User: How can a small helical binder cover exposed hydrophobic side chains while also accommodating the charged loops beside them? That is the problem at this site on a PRC-barrel domain-containing protein from Clostridia.

The target sequence is MEDRGLDFKHKEVVNINDGKRLGFVQDVCADLESGKITSIIVPGRNNKFLSLFSDNNDIVIPWEHIHCIGEDLILVKI

The starting 84-residue binder is SNVAEALRRAREIAKKFMAWLDELSELIEESRDPEEIREDLSDAELGYRYGRVYMPFSEEMRRRIERKLRRVRRKAERRIRELQ

Computed backbone of the complex, before any changes:
Amino acid sequence: MEDRGLDFKHKEVVNINDGKRLGFVQDVCADLESGKITSIIVPGRNNKFLSLFSDNNDIVIPWEHIHCIGEDLILVKI
Amino acid sequence: SNVAEALRRAREIAKKFMAWLDELSELIEESRDPEEIREDLSDAELGYRYGRVYMPFSEEMRRRIERKLRRVRRKAERRIRELQ
């Protein structure tokens, strides 16, 4: 359990274009040189069609498609 | 090459996507639960929106998927009306 910094794994991801809940953040990818977040990872197993795009059931959402990050939610625009 | 591999993967995903849309079309006819139909349609539509952004689908593949998705949507809407 993470005790410091922003806790992404407790945030749920919602697509603002259709209101669809994509699940909780599973992981975060960052550029090690810059320290900037490059993408978030959500599980793909909750949606049969979405799972087609993941070799390990992980769905990558690049940073440029994140609309905003709130306390309990992350809004993305897909 | 990396590009050739990505294009092959996109074609395979497009084929599976269309096959699963055909399966969904059949499931819609059998379902007696409007909310189940709405959820399944929503899953397919989100899947395509994701794929359109992140997969190098050819224009032909996009047109074929979109046409089939429209047909599935119309069938779902019709079935939901029948169940009300």

Reply: The site offers Phe49, Leu50, Leu52 and Phe53 on a helical stretch, with Asp18, Lys20, Lys48, His65 and Ile78 in surrounding loops. All structures and binding effects here are computed, with no binder made or tested.

User: Binder Phe17 packs against target Phe49, Leu52 and Phe53, Glu39 and Asp43 pair with target Lys20, and Ala44 touches target Phe49. Is binding gained or reduced with F17L, E39K, D43N and A44G?

Reply: Reduced, by prediction, with no reliable pose. Losing an aromatic ring and both acidic partners of target Lys20 may contribute.

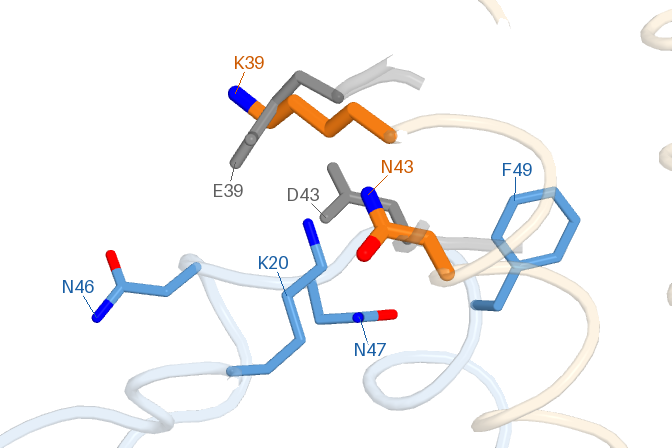
D43N and E39K near target Lys20 and Asn47, with old side chains gray, new ones orange and target residues blue. Throughout, dashed lines are the polar contacts of just the one model drawn; the description keeps to bonds found in a majority of the models.

User: Back on the starting binder, Gly47 grazes target Phe49, Leu50 and Phe53. Would G47E, with F17G, strengthen the grip?

Reply: No, the predicted grip is far weaker and the pose uncertain. The pair probably strips away packing while pushing charge into a hydrophobic patch.

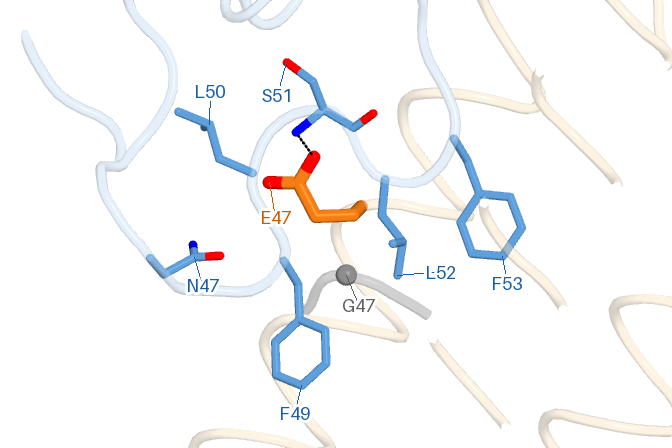
G47E beside target Phe49, Leu50 and Phe53.

User: Binder Leu46 rests on target Lys20, and Gly51 skims target Phe53. Do L46N and G51D push affinity up or down?

Reply: Sharply down in the prediction, with no dependable placement. Burying these polar groups may cost too much.

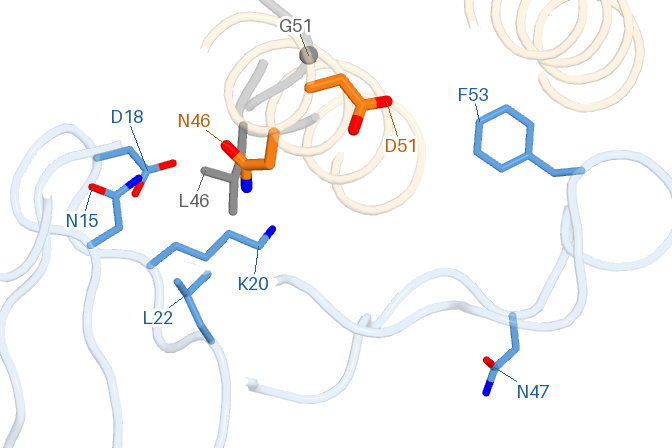
L46N and G51D near target Lys20 and Phe53.

User: Binder Arg9 bonds to target Asp55 and the Phe53 backbone, Glu23 pairs with target Lys48, and Tyr54 contacts target Pro62 and His65. Is the R9Y, E23R, L46A, Y54R variant worse than the start?

Reply: Yes, it is predicted to be much worse, and its position is unresolved. Removing two salt bridges and two packing side chains could explain that.

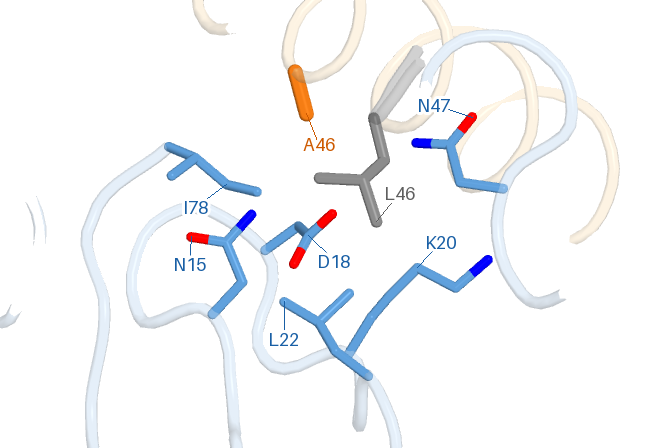
L46A near target Lys20, Leu22 and Ile78.

User: Binder Lys16 touches target Leu52, Trp20 lies against target Lys48, Phe49 and Leu52, and Phe57 brushes target Phe53. Is binding gained or reduced with K16L, W20E and F57W, plus D43N opposite target Lys20?

Reply: Gained, by prediction, so all four carry forward. Leu16 packs on target Leu52 and Trp57 on target Phe53. Glu20 forms a salt bridge with target Lys48 while still touching Phe49 and Leu52. Asn43 hydrogen-bonds to target Lys20 and keeps its backbone bond to target Asn47. Better hydrophobic cover and the new charge pair may help, but no replacement is isolated.

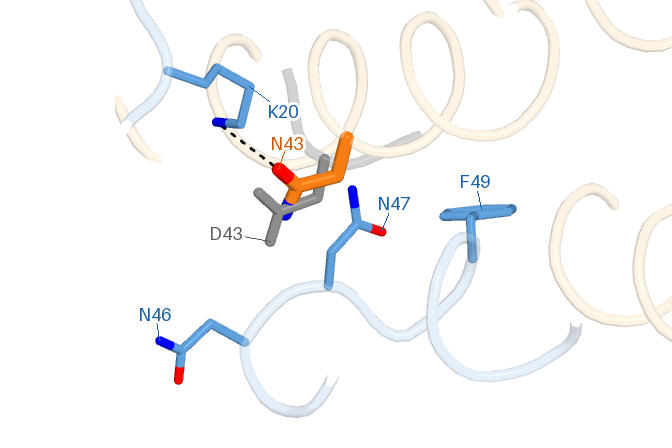
D43N beside target Lys20 and Asn47.

User: Binder Ile13 touches target Phe53, and Pro56 has no steady partner. Binder Tyr50 packs against target Leu50, Phe53, Ile59 and Ile78 and bonds to the Val60 backbone. Would I13D, N43E, Y50L and P56S tighten binding?

Reply: No, modelled binding weakens greatly, leaving no trustworthy pose. Leucine cannot make tyrosine's hydrogen bond, and aspartate probably suits target Phe53 poorly.

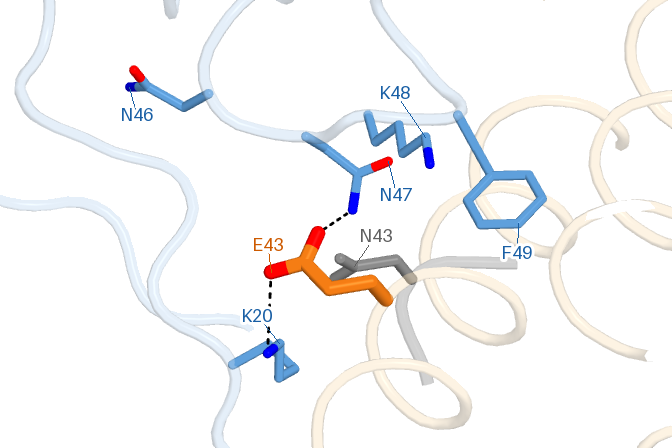
N43E near target Lys20, Asn47 and Lys48.

User: Binder Ser42 hydrogen-bonds to target Lys20, and Val53 grazes target His65. Which way do S42W, N43G, A44W and V53Y move affinity?

Reply: Far down, as computed, without a settled pose. Three large rings may crowd the interface, while glycine may loosen the helix.

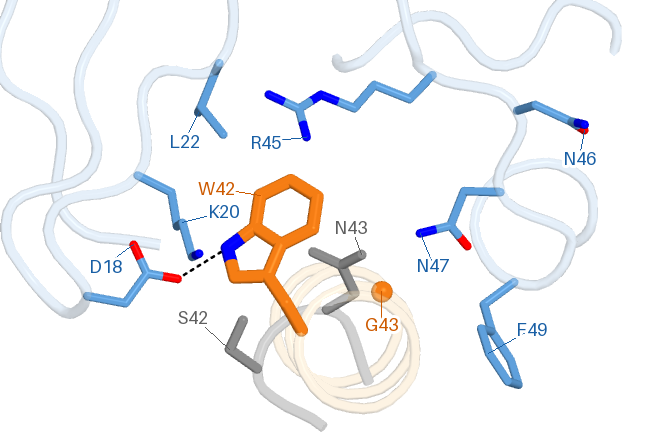
S42W and N43G near target Lys20 and Asn47.

User: Binder Leu16 and Ala44 touch target Leu52 and Phe49, respectively. Is the L16T, S42E, A44R, Y50R variant worse than the best design so far?

Reply: Yes, far worse in prediction, with no clear binding geometry. Both arginines would face hydrophobic surface, a likely mismatch.

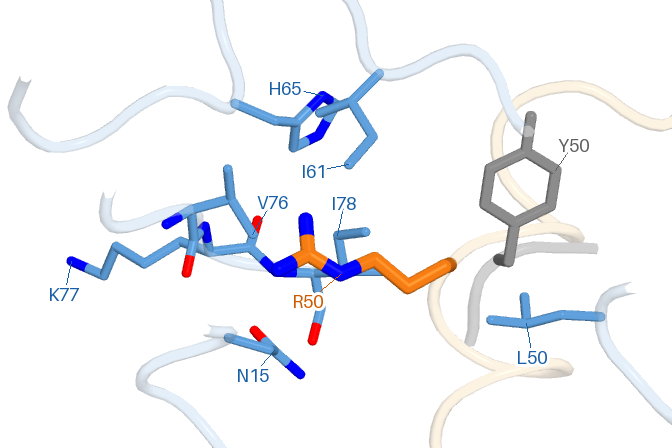
Y50R laid onto the earlier design's pose, near target Leu50, Ile61 and Ile78.

User: Binder Glu23 now only brushes target Lys48, while Glu39 and Asn43 engage target Lys20. Is binding gained or reduced with E23D, E39Y, N43Q and A44L?

Reply: Greatly reduced in the model, and the placement is unreliable. A salt bridge partner disappears, and leucine may be too bulky against target Phe49.

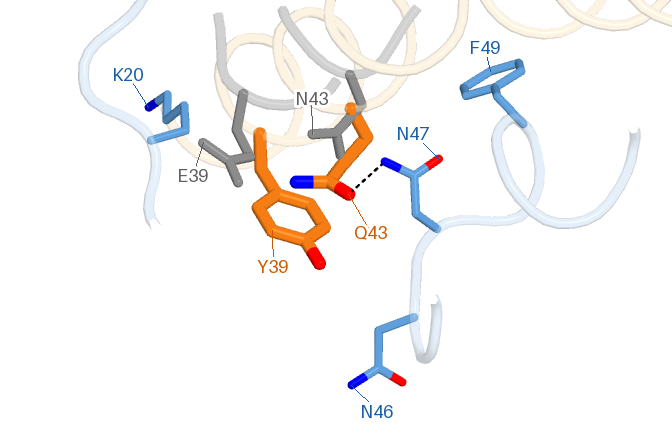
N43Q and E39Y near target Lys20 and Asn47.

User: Binder Arg9, Ile13 and Met55 all contact target Phe53, and Leu16 covers target Leu52. Would R9A, I13V, L16A and M55Y strengthen the hold?

Reply: No, the predicted hold weakens. Val13 touches target Leu52 and Phe53, Ala16 keeps Leu52, and Tyr55 keeps Phe53, but Ala9 has no steady contact. Elsewhere, binder Ser42 loses target Lys20 and binder Tyr50 loses target Ile78, suggesting that the binder shifts.

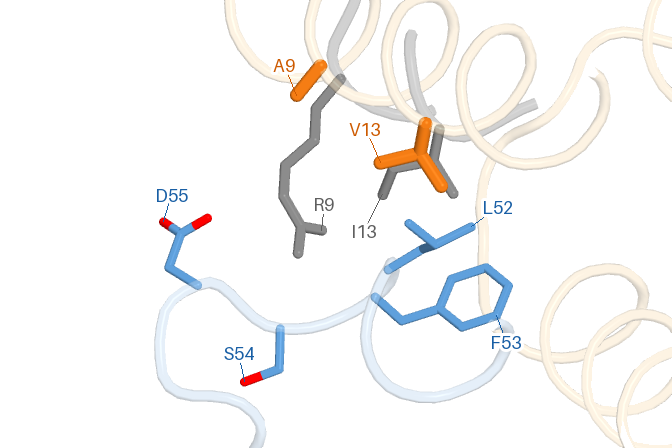
I13V and R9A near target Leu52, Phe53 and Asp55.

User: Binder Asp40 and Gly47 both skim target Phe49, and Tyr50 bonds to target Val60. Do R9K, D40W, G47I and Y50F raise or lower affinity?

Reply: They lower predicted affinity steeply, and no convincing pose emerges. Phenylalanine lacks the bonding hydroxyl, and isoleucine may not fit in glycine's space.

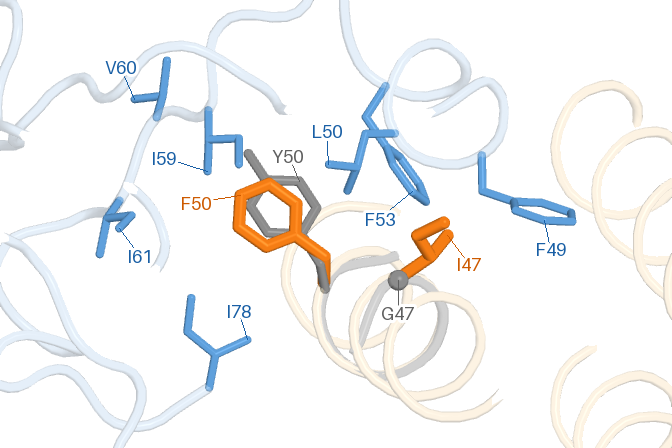
Y50F and G47I near target Phe49, Leu50, Phe53 and Val60.

User: Binder Leu46 now touches target Lys20, Leu50 and Ile78, while Arg49 bonds to target Asp18 and the Ile78 backbone. Is the S42K, N43Y, L46T, R49S variant worse than the best design so far?

Reply: Yes, much worse as modelled, with an uncertain pose. Serine probably cannot span arginine's contacts, and the new lysine may repel target Lys20.

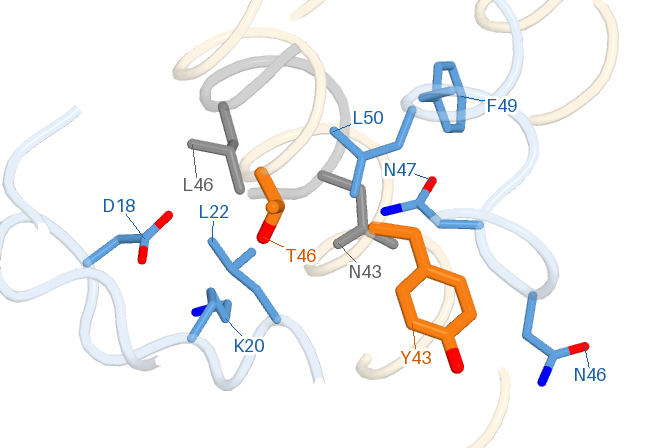
L46T and N43Y near target Lys20, Asn47 and Leu50.

User: Binder Phe17 and Tyr50 both press on target Phe53. Is binding gained or reduced with F17L, E39G, A44S and Y50V?

Reply: Heavily reduced, by prediction, with no credible placement. Shrinking both aromatics plausibly leaves the hydrophobic patch poorly covered.

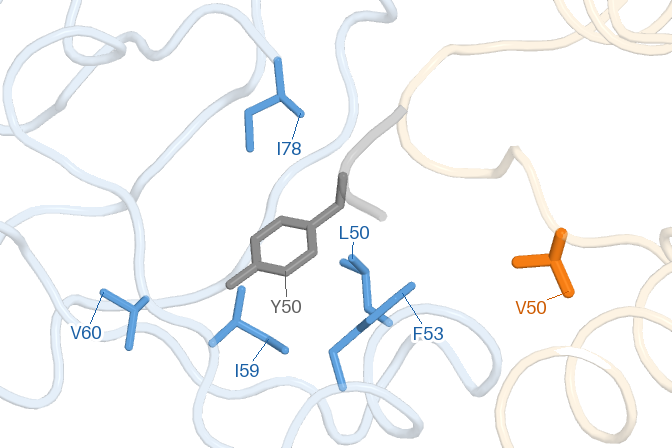
Y50V laid onto the earlier design's pose, near target Leu50, Phe53 and Ile59.

User: Binder Glu5 has no steady contact, and Asp40 just reaches target Phe49. Would E5A and D40N improve the grip?

Reply: No, predicted binding stays roughly where it was, and neither is kept. Ala5 has no partner and Asn40 only grazes target Lys48 and Phe49, so both seem peripheral.

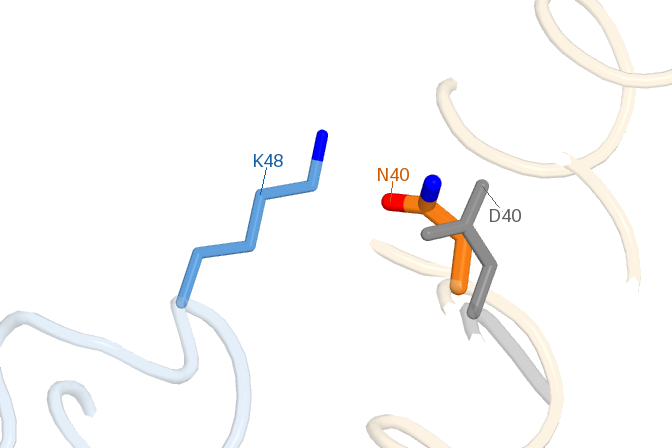
D40N near target Lys48.

User: Binder Arg62 also lacks a steady partner. Does R62K with D40N push affinity up or down?

Reply: Neither direction, the prediction suggests, so the best design so far stands. Lys62 preserves the charge without engaging the target, and Asn40's contacts remain marginal.

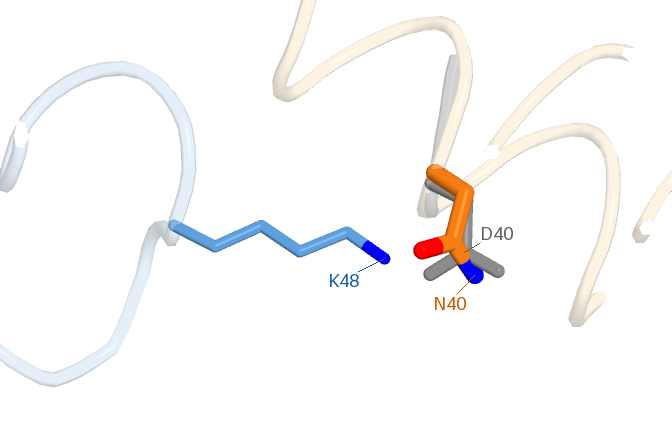
D40N beside target Lys48.

User: Binder Val53 hardly reaches target His65. Is the D40N, V53L variant worse than the best design so far?

Reply: No, it is predicted to be far better, and both replacements stay. Leu53 packs against target His65 and Ile78, and binder Tyr50 adds packing on target Val60. Asn40 still only skims target Phe49. Since the other D40N variants change little, leucine's longer reach is the likely cause.

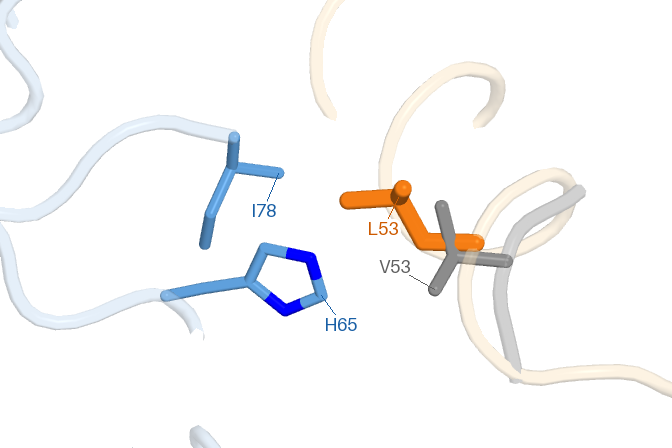
V53L beside target His65 and Ile78.

User: Binder Arg9 now merely brushes target Phe53 and Ser54, while Leu53 sits against target His65 and Ile78. Is binding gained or reduced with R9L and L53F?

Reply: Strongly reduced, in prediction. The new phenylalanine touches the same two residues, and Leu9 has no steady partner. These contacts do not explain so large a drop, and either replacement could be responsible.

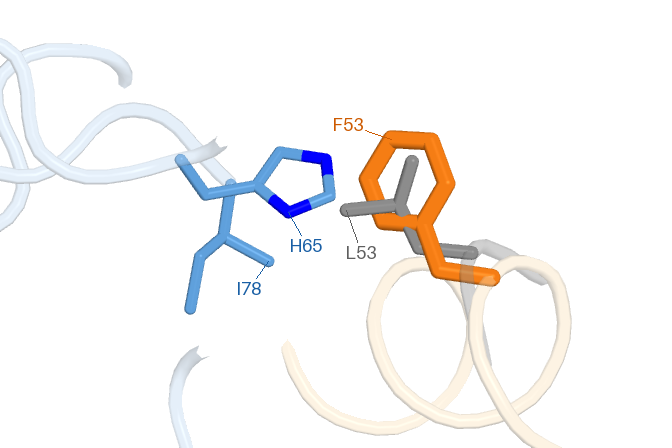
L53F beside target His65 and Ile78.

User: Which design is best overall, and what does this target want?

Reply: The best carries K16L, W20E, D40N, D43N, V53L and F57W, and is predicted to bind far better than the start, with a confidently modelled interface.

Its sequence is SNVAEALRRAREIAKLFMAELDELSELIEESRDPEEIRENLSNAELGYRYGRLYMPWSEEMRRRIERKLRRVRRKAERRIRELQ

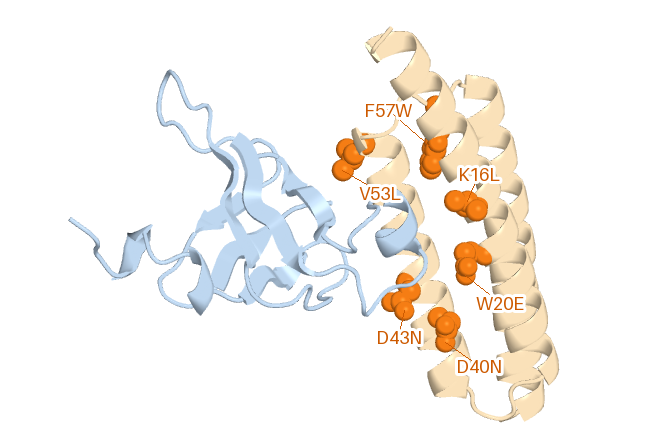
The final complex, with the target pale blue, the binder pale orange and side chains that differ from the start as orange spheres.

The predictions favor covering target Phe49, Leu52 and Phe53 with hydrophobic side chains at binder positions 13, 16, 17, 21, 24, 55 and 57. On the second helix, they favor Tyr50 for both packing and hydrogen bonding, with Leu46, Leu53 and Tyr54 covering the surface from target Leu50 to His65 and Ile78.

Around the rim, the favored design matches binder Glu20 to target Lys48, Ser42 and Asn43 to target Lys20, and Arg49 to target Asp18. The predictions argue against charge facing the hydrophobic patch, shrinking binder Phe17, Leu46 or Tyr50, and enlarging binder Ala44, Gly47 or Gly51, although each warning rests on variants with several replacements.